Mutating a nanobody against a Sphingomonadaceae peptidase domain

The target is a Peptidase S24/S26A/S26B/S26C domain-containing protein from Sphingomonadaceae.

Target sequence: MAAPFGLGDAERYFAIYIPGEAMEPRFRAGERVILDRIKPASINADVVVQLREDSGRSLWTIGRLSARNRSLIELMQYRDRVTSSIPHNKIKQIFPIIGMVDDDA

Starting nanobody, numbered sequentially rather than by an antibody scheme: QVQLVESGGALVQPGGSLRLSCAASGFTVSDYPMRWYRQAPGKEREWVAGMLSGSDVTSYEDSVKGRFTISRDDARNTVYLQMNSLKPEDTAVYYCNVYAGGEYWGQGTQVTVSS

The predicted pose of the binder on its target:
């Protein structure tokens, strides 16, 4: 397990492994990225989006935040340049990716 | 209906202090991360401070660390920004922000730091 930040930052930051190829070449599957629970995502930032569920585990998706308006966000995934729209009422939280972890734990 | 109303902006001299308030309705402030932004004339709105839901964990933009403090009063459903050692570059309209089923902003409150 890597410790990319000081212990006092553990509630603010967390890491995930990129779970597929949709964000290549920007992020490769298995790379670890650092997410910020407090800092908001800006347009054109790479983000992880936590989706709302009626009664289950949250689903997560990833993309570049290419547009945002009052109704929805648009995410672009780099490999195939697919853009999808997600209404705000289906979103629990948006986490900006703020860095990568060089991983030799 | 989610609403955010900022207040407390004023004209102050450099080195002065102000406390901004963000009164919230339509949601409970402790359930969501709460944020302050500011927008100086001719510039893009920028994030200033934030507070994690359900805890007292906070974070700040580097230029305000040590001078600004975000806090929350759950009984009043209100978020505050205590601003100390104010500088002319802190002059801006300050906005409260929440993402709670959508992105919501208050109308803003003007802070002017001038001698």
């Amino acid at each position: 397990m890597a410790a990319p930040f000081g212990l006092g930052d553990a509630e603010r930051y967390f890491a995930i492994y990129i779970p597929g190829e949709a964000m290549e070449p920007r992020f490769r599957a298995g790379e670890r990225v650092i997410l910020d629970r407090i800092k908001p995502a800006s347009i054109n930032a790479d983000v992880v989006v936590q989706l709302r569920e009626d009664s289950g585990r949250s689903l997560w998706t990833i993309g570049r935040l290419s547009a945002r308006n009052r109704s929805l966000i648009e995410l672009m995934q780099y490999r195939d340049r697919v853009t999808s729209s997600i209404p705000h009422n289906k979103i629990k939280q948006i986490f900006p990716i703020i860095g990568m972890v060089d991983d030799d734990a | 209906q989610v609403q955010l109303v900022e207040s407390g902006g004023a004209l102050v001299q450099p080195g002065g202090s102000l406390r901004l308030s963000c009164a919230a309705s339509g949601f409970t402030v402790s359930d969501y991360p709460m944020r302050w932004y500011r927008q100086a004339p001719g510039k893009e709105r920028e994030w200033v401070a934030g507070m994690l839901s359900g805890s007292d964990v906070t974070s700040y933009e580097d230029s305000v660390k040590g001078r600004f403090t975000i806090s929350r009063d759950d009984a009043r459903n209100t978020v505050y920004l205590q601003m100390n050692s104010l500088k002319p570059e802190d002059t801006a309209v300050y906005y409260c922000n929440v993402y709670a089923g959508g992105e919501y902003w208050g109308q803003g409150t003007q802070v002017t730091v001038s001698s």

Every structure and effect described here is a computed prediction, unverified by experiment.

1. Q: The starting nanobody, our baseline, has no reliable pose, so its CDR3 residue Tyr99 has no assignable contacts. Is mutating Tyr99 to Trp predicted to be enhancing, neutral or detrimental for affinity? A: Neutral. The larger aromatic ring leaves the pose unresolved, and the baseline stays.

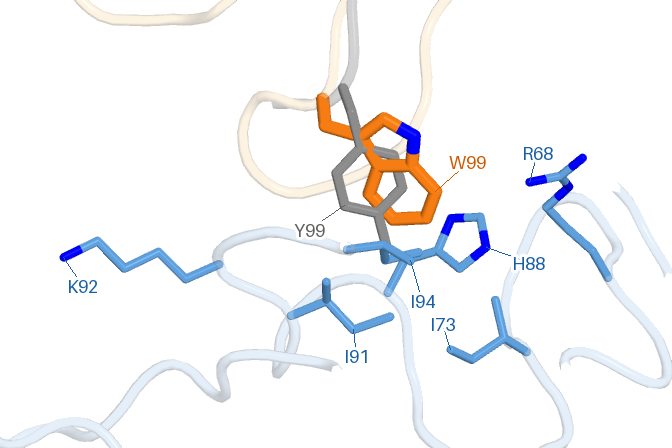
Tyr99 to Trp near target His88, Ile91 and Ile94, with the old side chain gray, the new one orange and target residues blue. The close-ups each come from a single predicted structure, whose polar contacts are dashed; the description keeps to bonds found in a majority of the models.

2. Q: Binder Leu52, in CDR2, also lacks dependable contacts. Would Leu52 to Tyr damage the interface? A: No, predicted binding holds about level. The placement is still uncertain, so this says little about whether a ring fits here. Leucine stays.

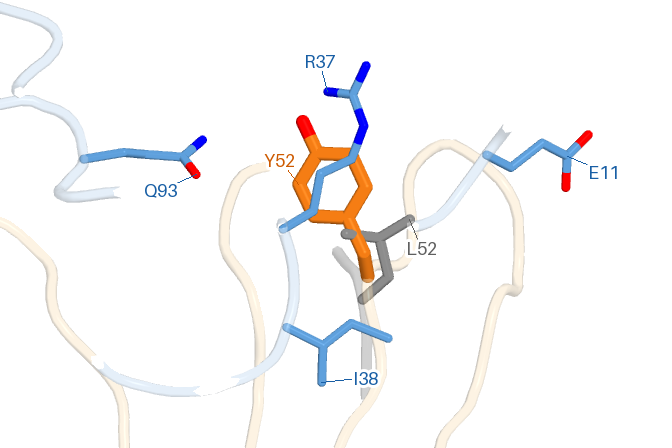
Leu52 to Tyr, with target Glu11, Arg37 and Ile38.

3. Q: Is Gly101 to Ser, at a CDR3 position with no established partners, bad news for binding? A: No, the prediction is neutral. Adding a small polar side chain yields no trustworthy pose, and the mutation is set aside.

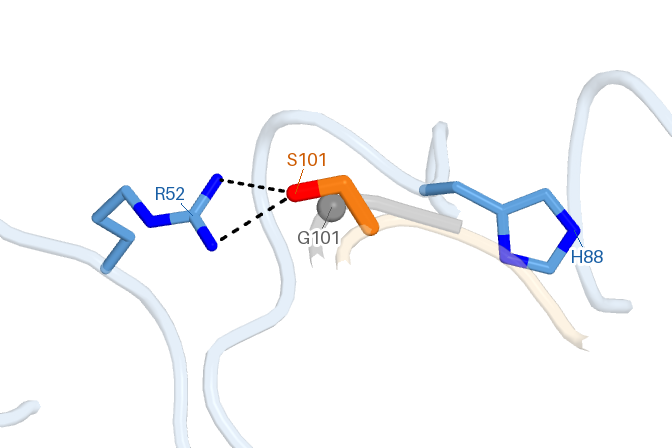
Gly101 to Ser, with target Arg52 and His88.

4. Q: Its binder neighbour Gly102 has no clear contacts either. How would you classify Gly102 to Asp? A: Detrimental in the model, so it is dropped. The added negative charge may be unwelcome, but neither version docks convincingly enough to show why.

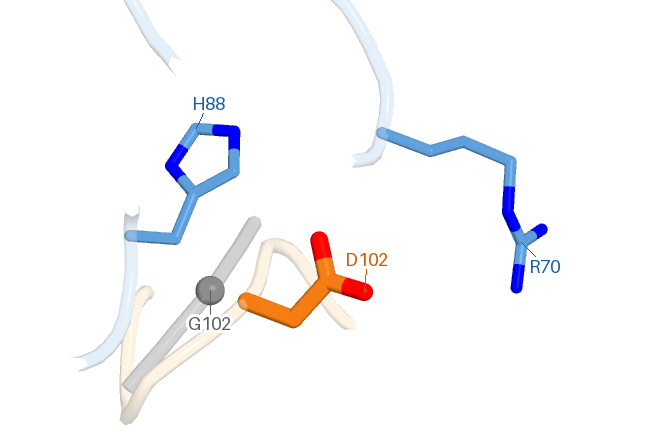
Gly102 to Asp, with target Arg70 and His88.

5. Q: With the partners of binder Leu52 still unknown, does Leu52 to Glu harm the interface? A: Yes, binding likely suffers. A charge replaces a hydrophobic side chain, though there is no reliable pose to explain the loss. The starting design remains the baseline.

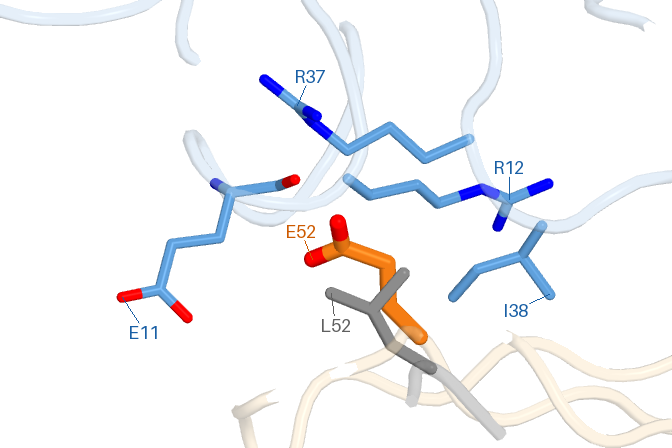
Leu52 to Glu, with target Glu11, Arg12, Arg37 and Ile38.

6. Q: Binder Arg35, in CDR1, has no assignable contacts. Is Arg35 to Gln bad news? A: No, good news: predicted binding rises, and this design becomes the baseline. A credible pose appears, with Gln35 hydrogen bonding to the backbone of target Ile38 and resting against Pro40. That target loop also carries Arg37 and Lys39, so a shorter, uncharged amide plausibly approaches it more easily than another positive charge.

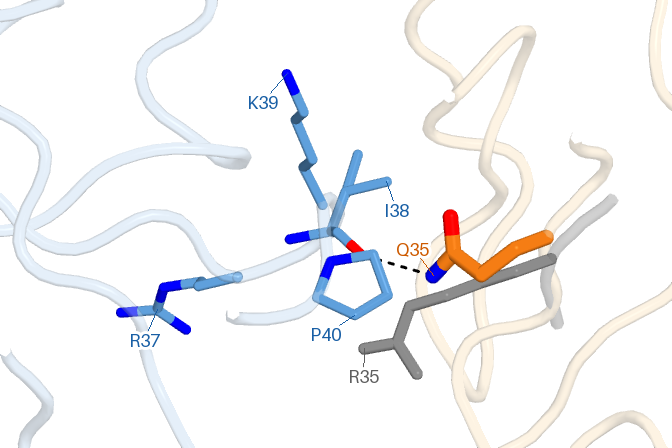
Arg35 to Gln, with target Arg37, Ile38, Lys39 and Pro40.

7. Q: Binder Tyr99 now hydrogen bonds to target His88 and lies against His88, Ile91 and Ile94. Is Tyr99 to Arg enhancing, neutral or detrimental? A: Detrimental, by prediction, so tyrosine stays. The pose becomes uncertain again. A flexible, charged chain probably covers the two isoleucines less well than an aromatic ring does, which also fits the earlier indifference to tryptophan, although that design lacked a pose.

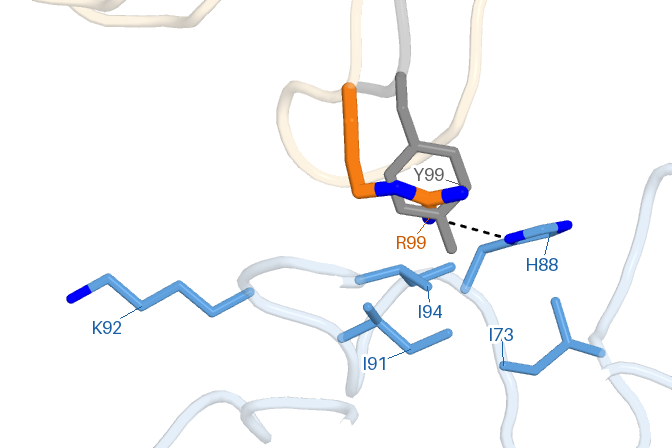
Tyr99 to Arg, with target His88, Ile91, Lys92 and Ile94.

8. Q: Binder Pro33, in CDR1, only grazes target Arg37 and Gln93. Would Pro33 to Val damage the interface? A: No, it likely benefits binding and is carried forward. Val33 sits against target Ile38. Elsewhere, binder Trp47 gains contact with target Pro40, and binder Leu52 with target Glu11. The branched hydrophobic side chain seems to suit the isoleucine and may let the whole face settle closer.

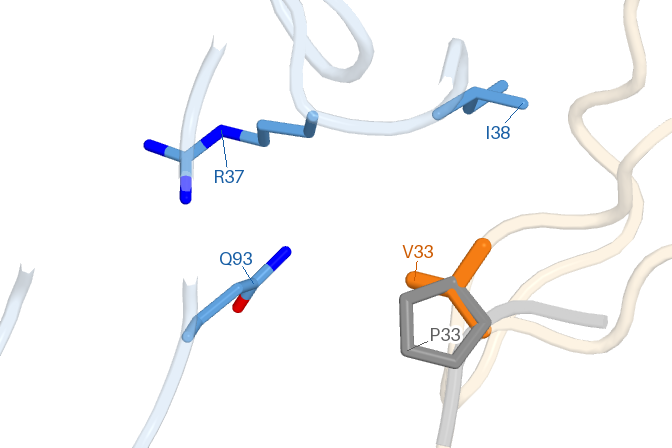
Pro33 to Val, with target Arg37, Ile38 and Gln93.

9. Q: Binder Leu52 now touches target Glu11, Arg37 and Ile38. Is Leu52 to Asn bad news? A: Yes, modelled binding suffers, and leucine is retained. Asn52 keeps only Ile38, although binder Val57 picks up target Arg12 and Ile38. Charged residues have hydrocarbon stems, and leucine probably packs against those of Glu11 and Arg37 better than a polar amide can.

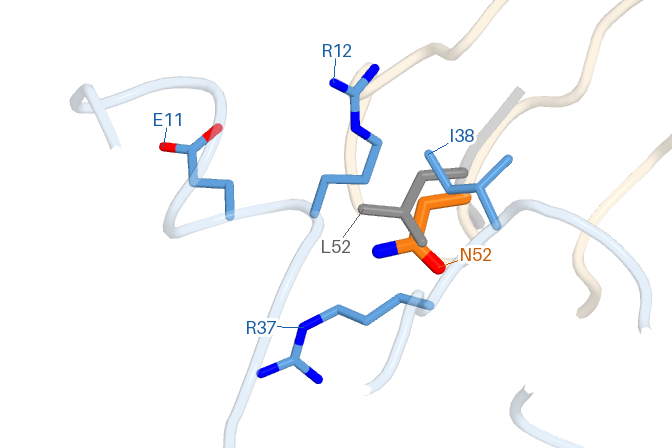
Leu52 to Asn, with target Glu11, Arg12, Arg37 and Ile38.

10. Q: Binder Ser59, in CDR2, hydrogen bonds to target Arg12 and nestles against Arg12 and Ile38. How would you classify Ser59 to Ala? A: Enhancing in the model, giving a new baseline. Ala59 loses the hydrogen bond but still touches both residues. Burying a hydroxyl means stripping away its water, and the bond may not have repaid that cost. A small nonpolar group appears better suited beside Ile38.

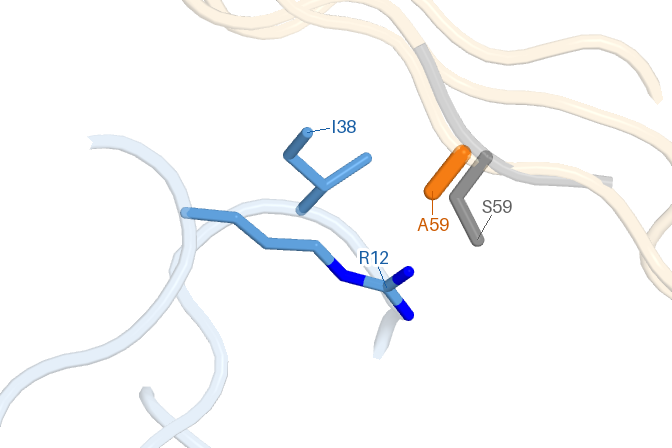
Ser59 to Ala, with target Arg12 and Ile38.

11. Q: Binder Leu52 still spans target Glu11, Arg37 and Ile38. Does Leu52 to Ser harm the interface? A: Yes, binding likely weakens, so the baseline stands. Ser52 reaches only Ile38, and a new contact between binder Val57 and that same isoleucine does not compensate. As with asparagine, the side chain is probably too short and polar to bridge the patch.

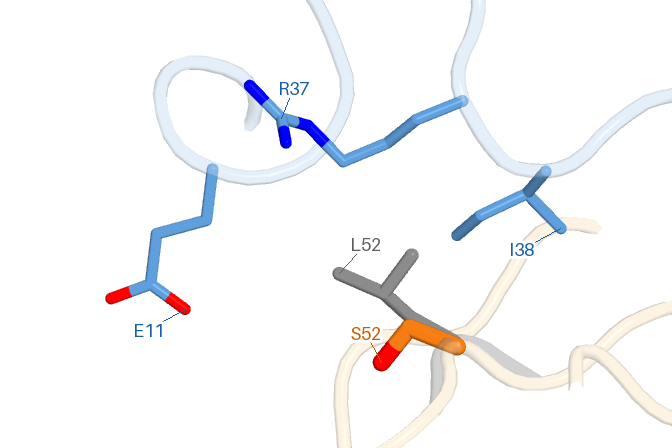
Leu52 to Ser, with target Glu11, Arg37 and Ile38.

12. Q: Binder Val57, in CDR2, leans on target Glu11. Is Val57 to Ala bad news? A: No, predicted binding hardly moves, and valine stays. Ala57 merely brushes target Asp9, Glu11 and Ile38. Since loosening the contact costs so little, this position probably contributes little.

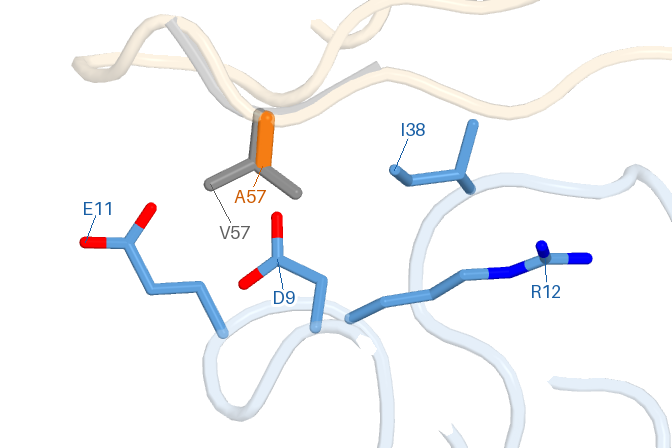
Val57 to Ala, with target Asp9, Glu11, Arg12 and Ile38.

13. Q: Starting again from binder Leu52 against target Glu11, Arg37 and Ile38, is Leu52 to Phe enhancing, neutral or detrimental? A: Strongly detrimental in the prediction, and it is discarded. Phe52 keeps Arg37 and Ile38 but loses Glu11, while binder Val57 gains Ile38. Hydrophobicity alone is apparently insufficient: a rigid ring may fit poorly where leucine fits well, though the contacts do not account for so large a drop. Tyrosine looked neutral here, but in a design with no settled pose to disrupt.

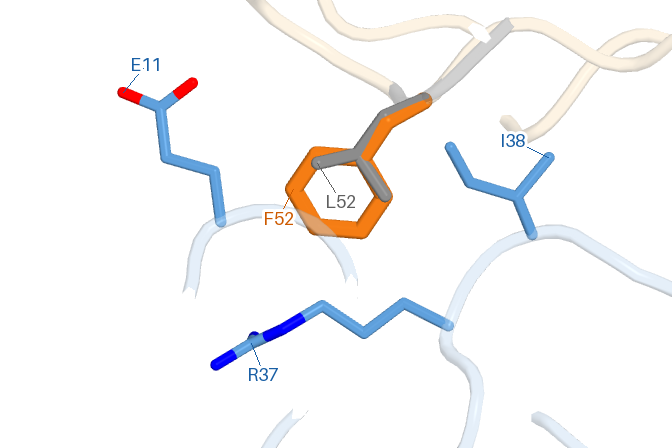
Leu52 to Phe, with target Glu11, Arg37 and Ile38.

14. Q: Binder Gly102 now just skims target His88. Would Gly102 to Asn damage the interface? A: No, binding likely holds, and the baseline is unchanged. Asn102 hydrogen bonds to the backbone of target Arg70 and meets His88 more fully. Those gains may be offset by burying a polar group or losing glycine's flexibility. The earlier aspartate might have paid an extra price for its charge.

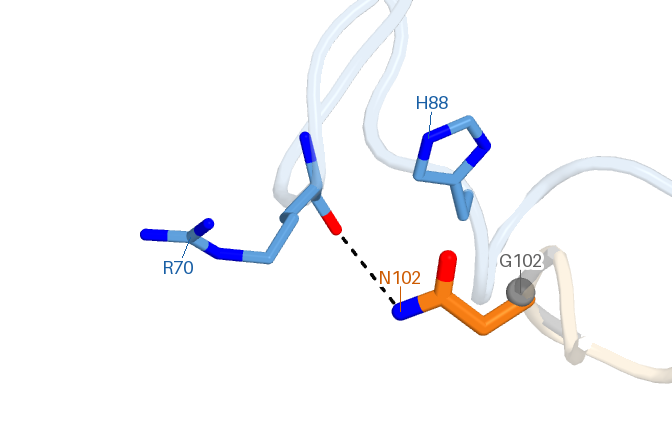
Gly102 to Asn, with target Arg70 and His88.

15. Q: Binder Val57 rests on target Glu11. Is Val57 to Ile bad news? A: No, the modelled effect is neutral, so valine remains. Ile57 touches the same glutamate and finds no new partner. Together with the alanine result, this suggests a tolerant spot where modest changes in size matter little.

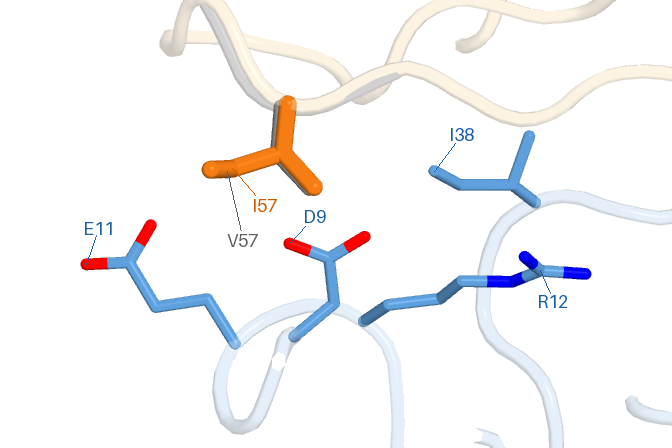
Val57 to Ile, with target Asp9, Glu11, Arg12 and Ile38.

16. Q: Binder Ala59 sits against target Arg12 and Ile38. How would you classify Ala59 to Ile? A: Severely detrimental by prediction, so alanine stays. The model can no longer place the nanobody reliably. Serine and alanine both fit here, so the likely problem is bulk: a large branched side chain may push the two surfaces apart.

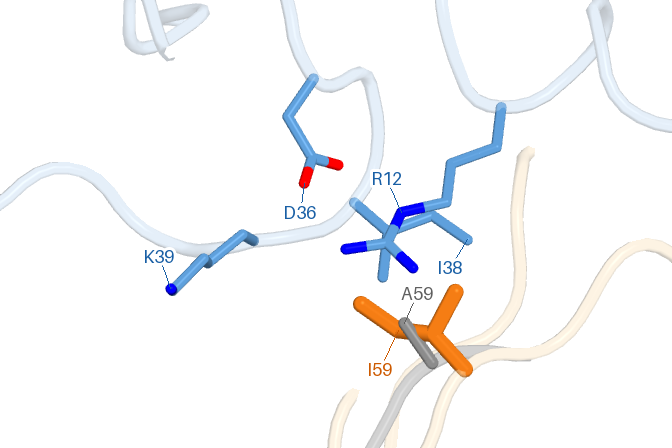
Ala59 to Ile, with target Arg12, Asp36, Ile38 and Lys39.

The best design is design 10, which combines Arg35 to Gln, Pro33 to Val and Ser59 to Ala. It has a confidently modelled interface and is predicted to bind far better than the starting nanobody.

Final sequence: QVQLVESGGALVQPGGSLRLSCAASGFTVSDYVMQWYRQAPGKEREWVAGMLSGSDVTAYEDSVKGRFTISRDDARNTVYLQMNSLKPEDTAVYYCNVYAGGEYWGQGTQVTVSS

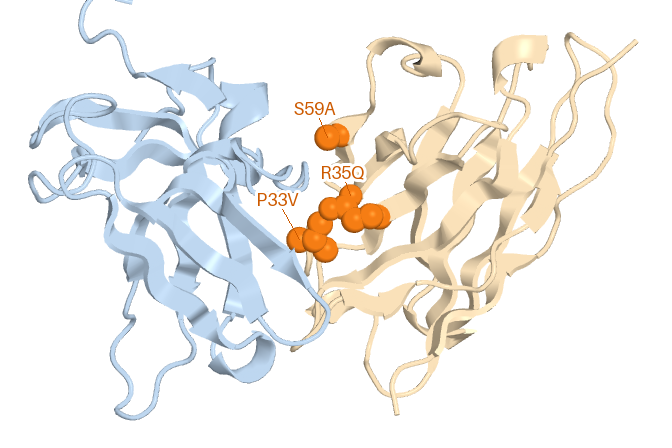
The final complex, with the target pale blue, the binder pale orange and the side chains that differ from the start as orange spheres.

What does this target want from a binder? The predictions favor close, uncharged packing around its loop from Arg37 to Pro40, with Ile38 at the centre. On the binder, that means a branched hydrophobic valine at 33 and a neutral glutamine at 35 that can hydrogen bond to the loop's backbone. Position 52 prefers leucine, which links the loop to target Glu11 in a nearby helix. Position 59 does best with a tiny nonpolar alanine against target Arg12 and Ile38.

The binder's framework residues Tyr37 and Trp47 also cover target Pro40, with Trp47 reaching Lys39, though neither was mutated. At a second patch, the predictions favor keeping the aromatic binder Tyr99 against target His88, Ile91 and Ile94, with its hydrogen bond to the histidine.

Binder position 57 tolerates alanine, valine or isoleucine, and 102 accepts asparagine without gain. The predictions argue against arginine at 35 or 99, short polar residues or phenylalanine at 52, and bulk at 59. Glutamate at 52 and aspartate at 102 also look unfavorable, though on weaker evidence because neither design had a reliable pose.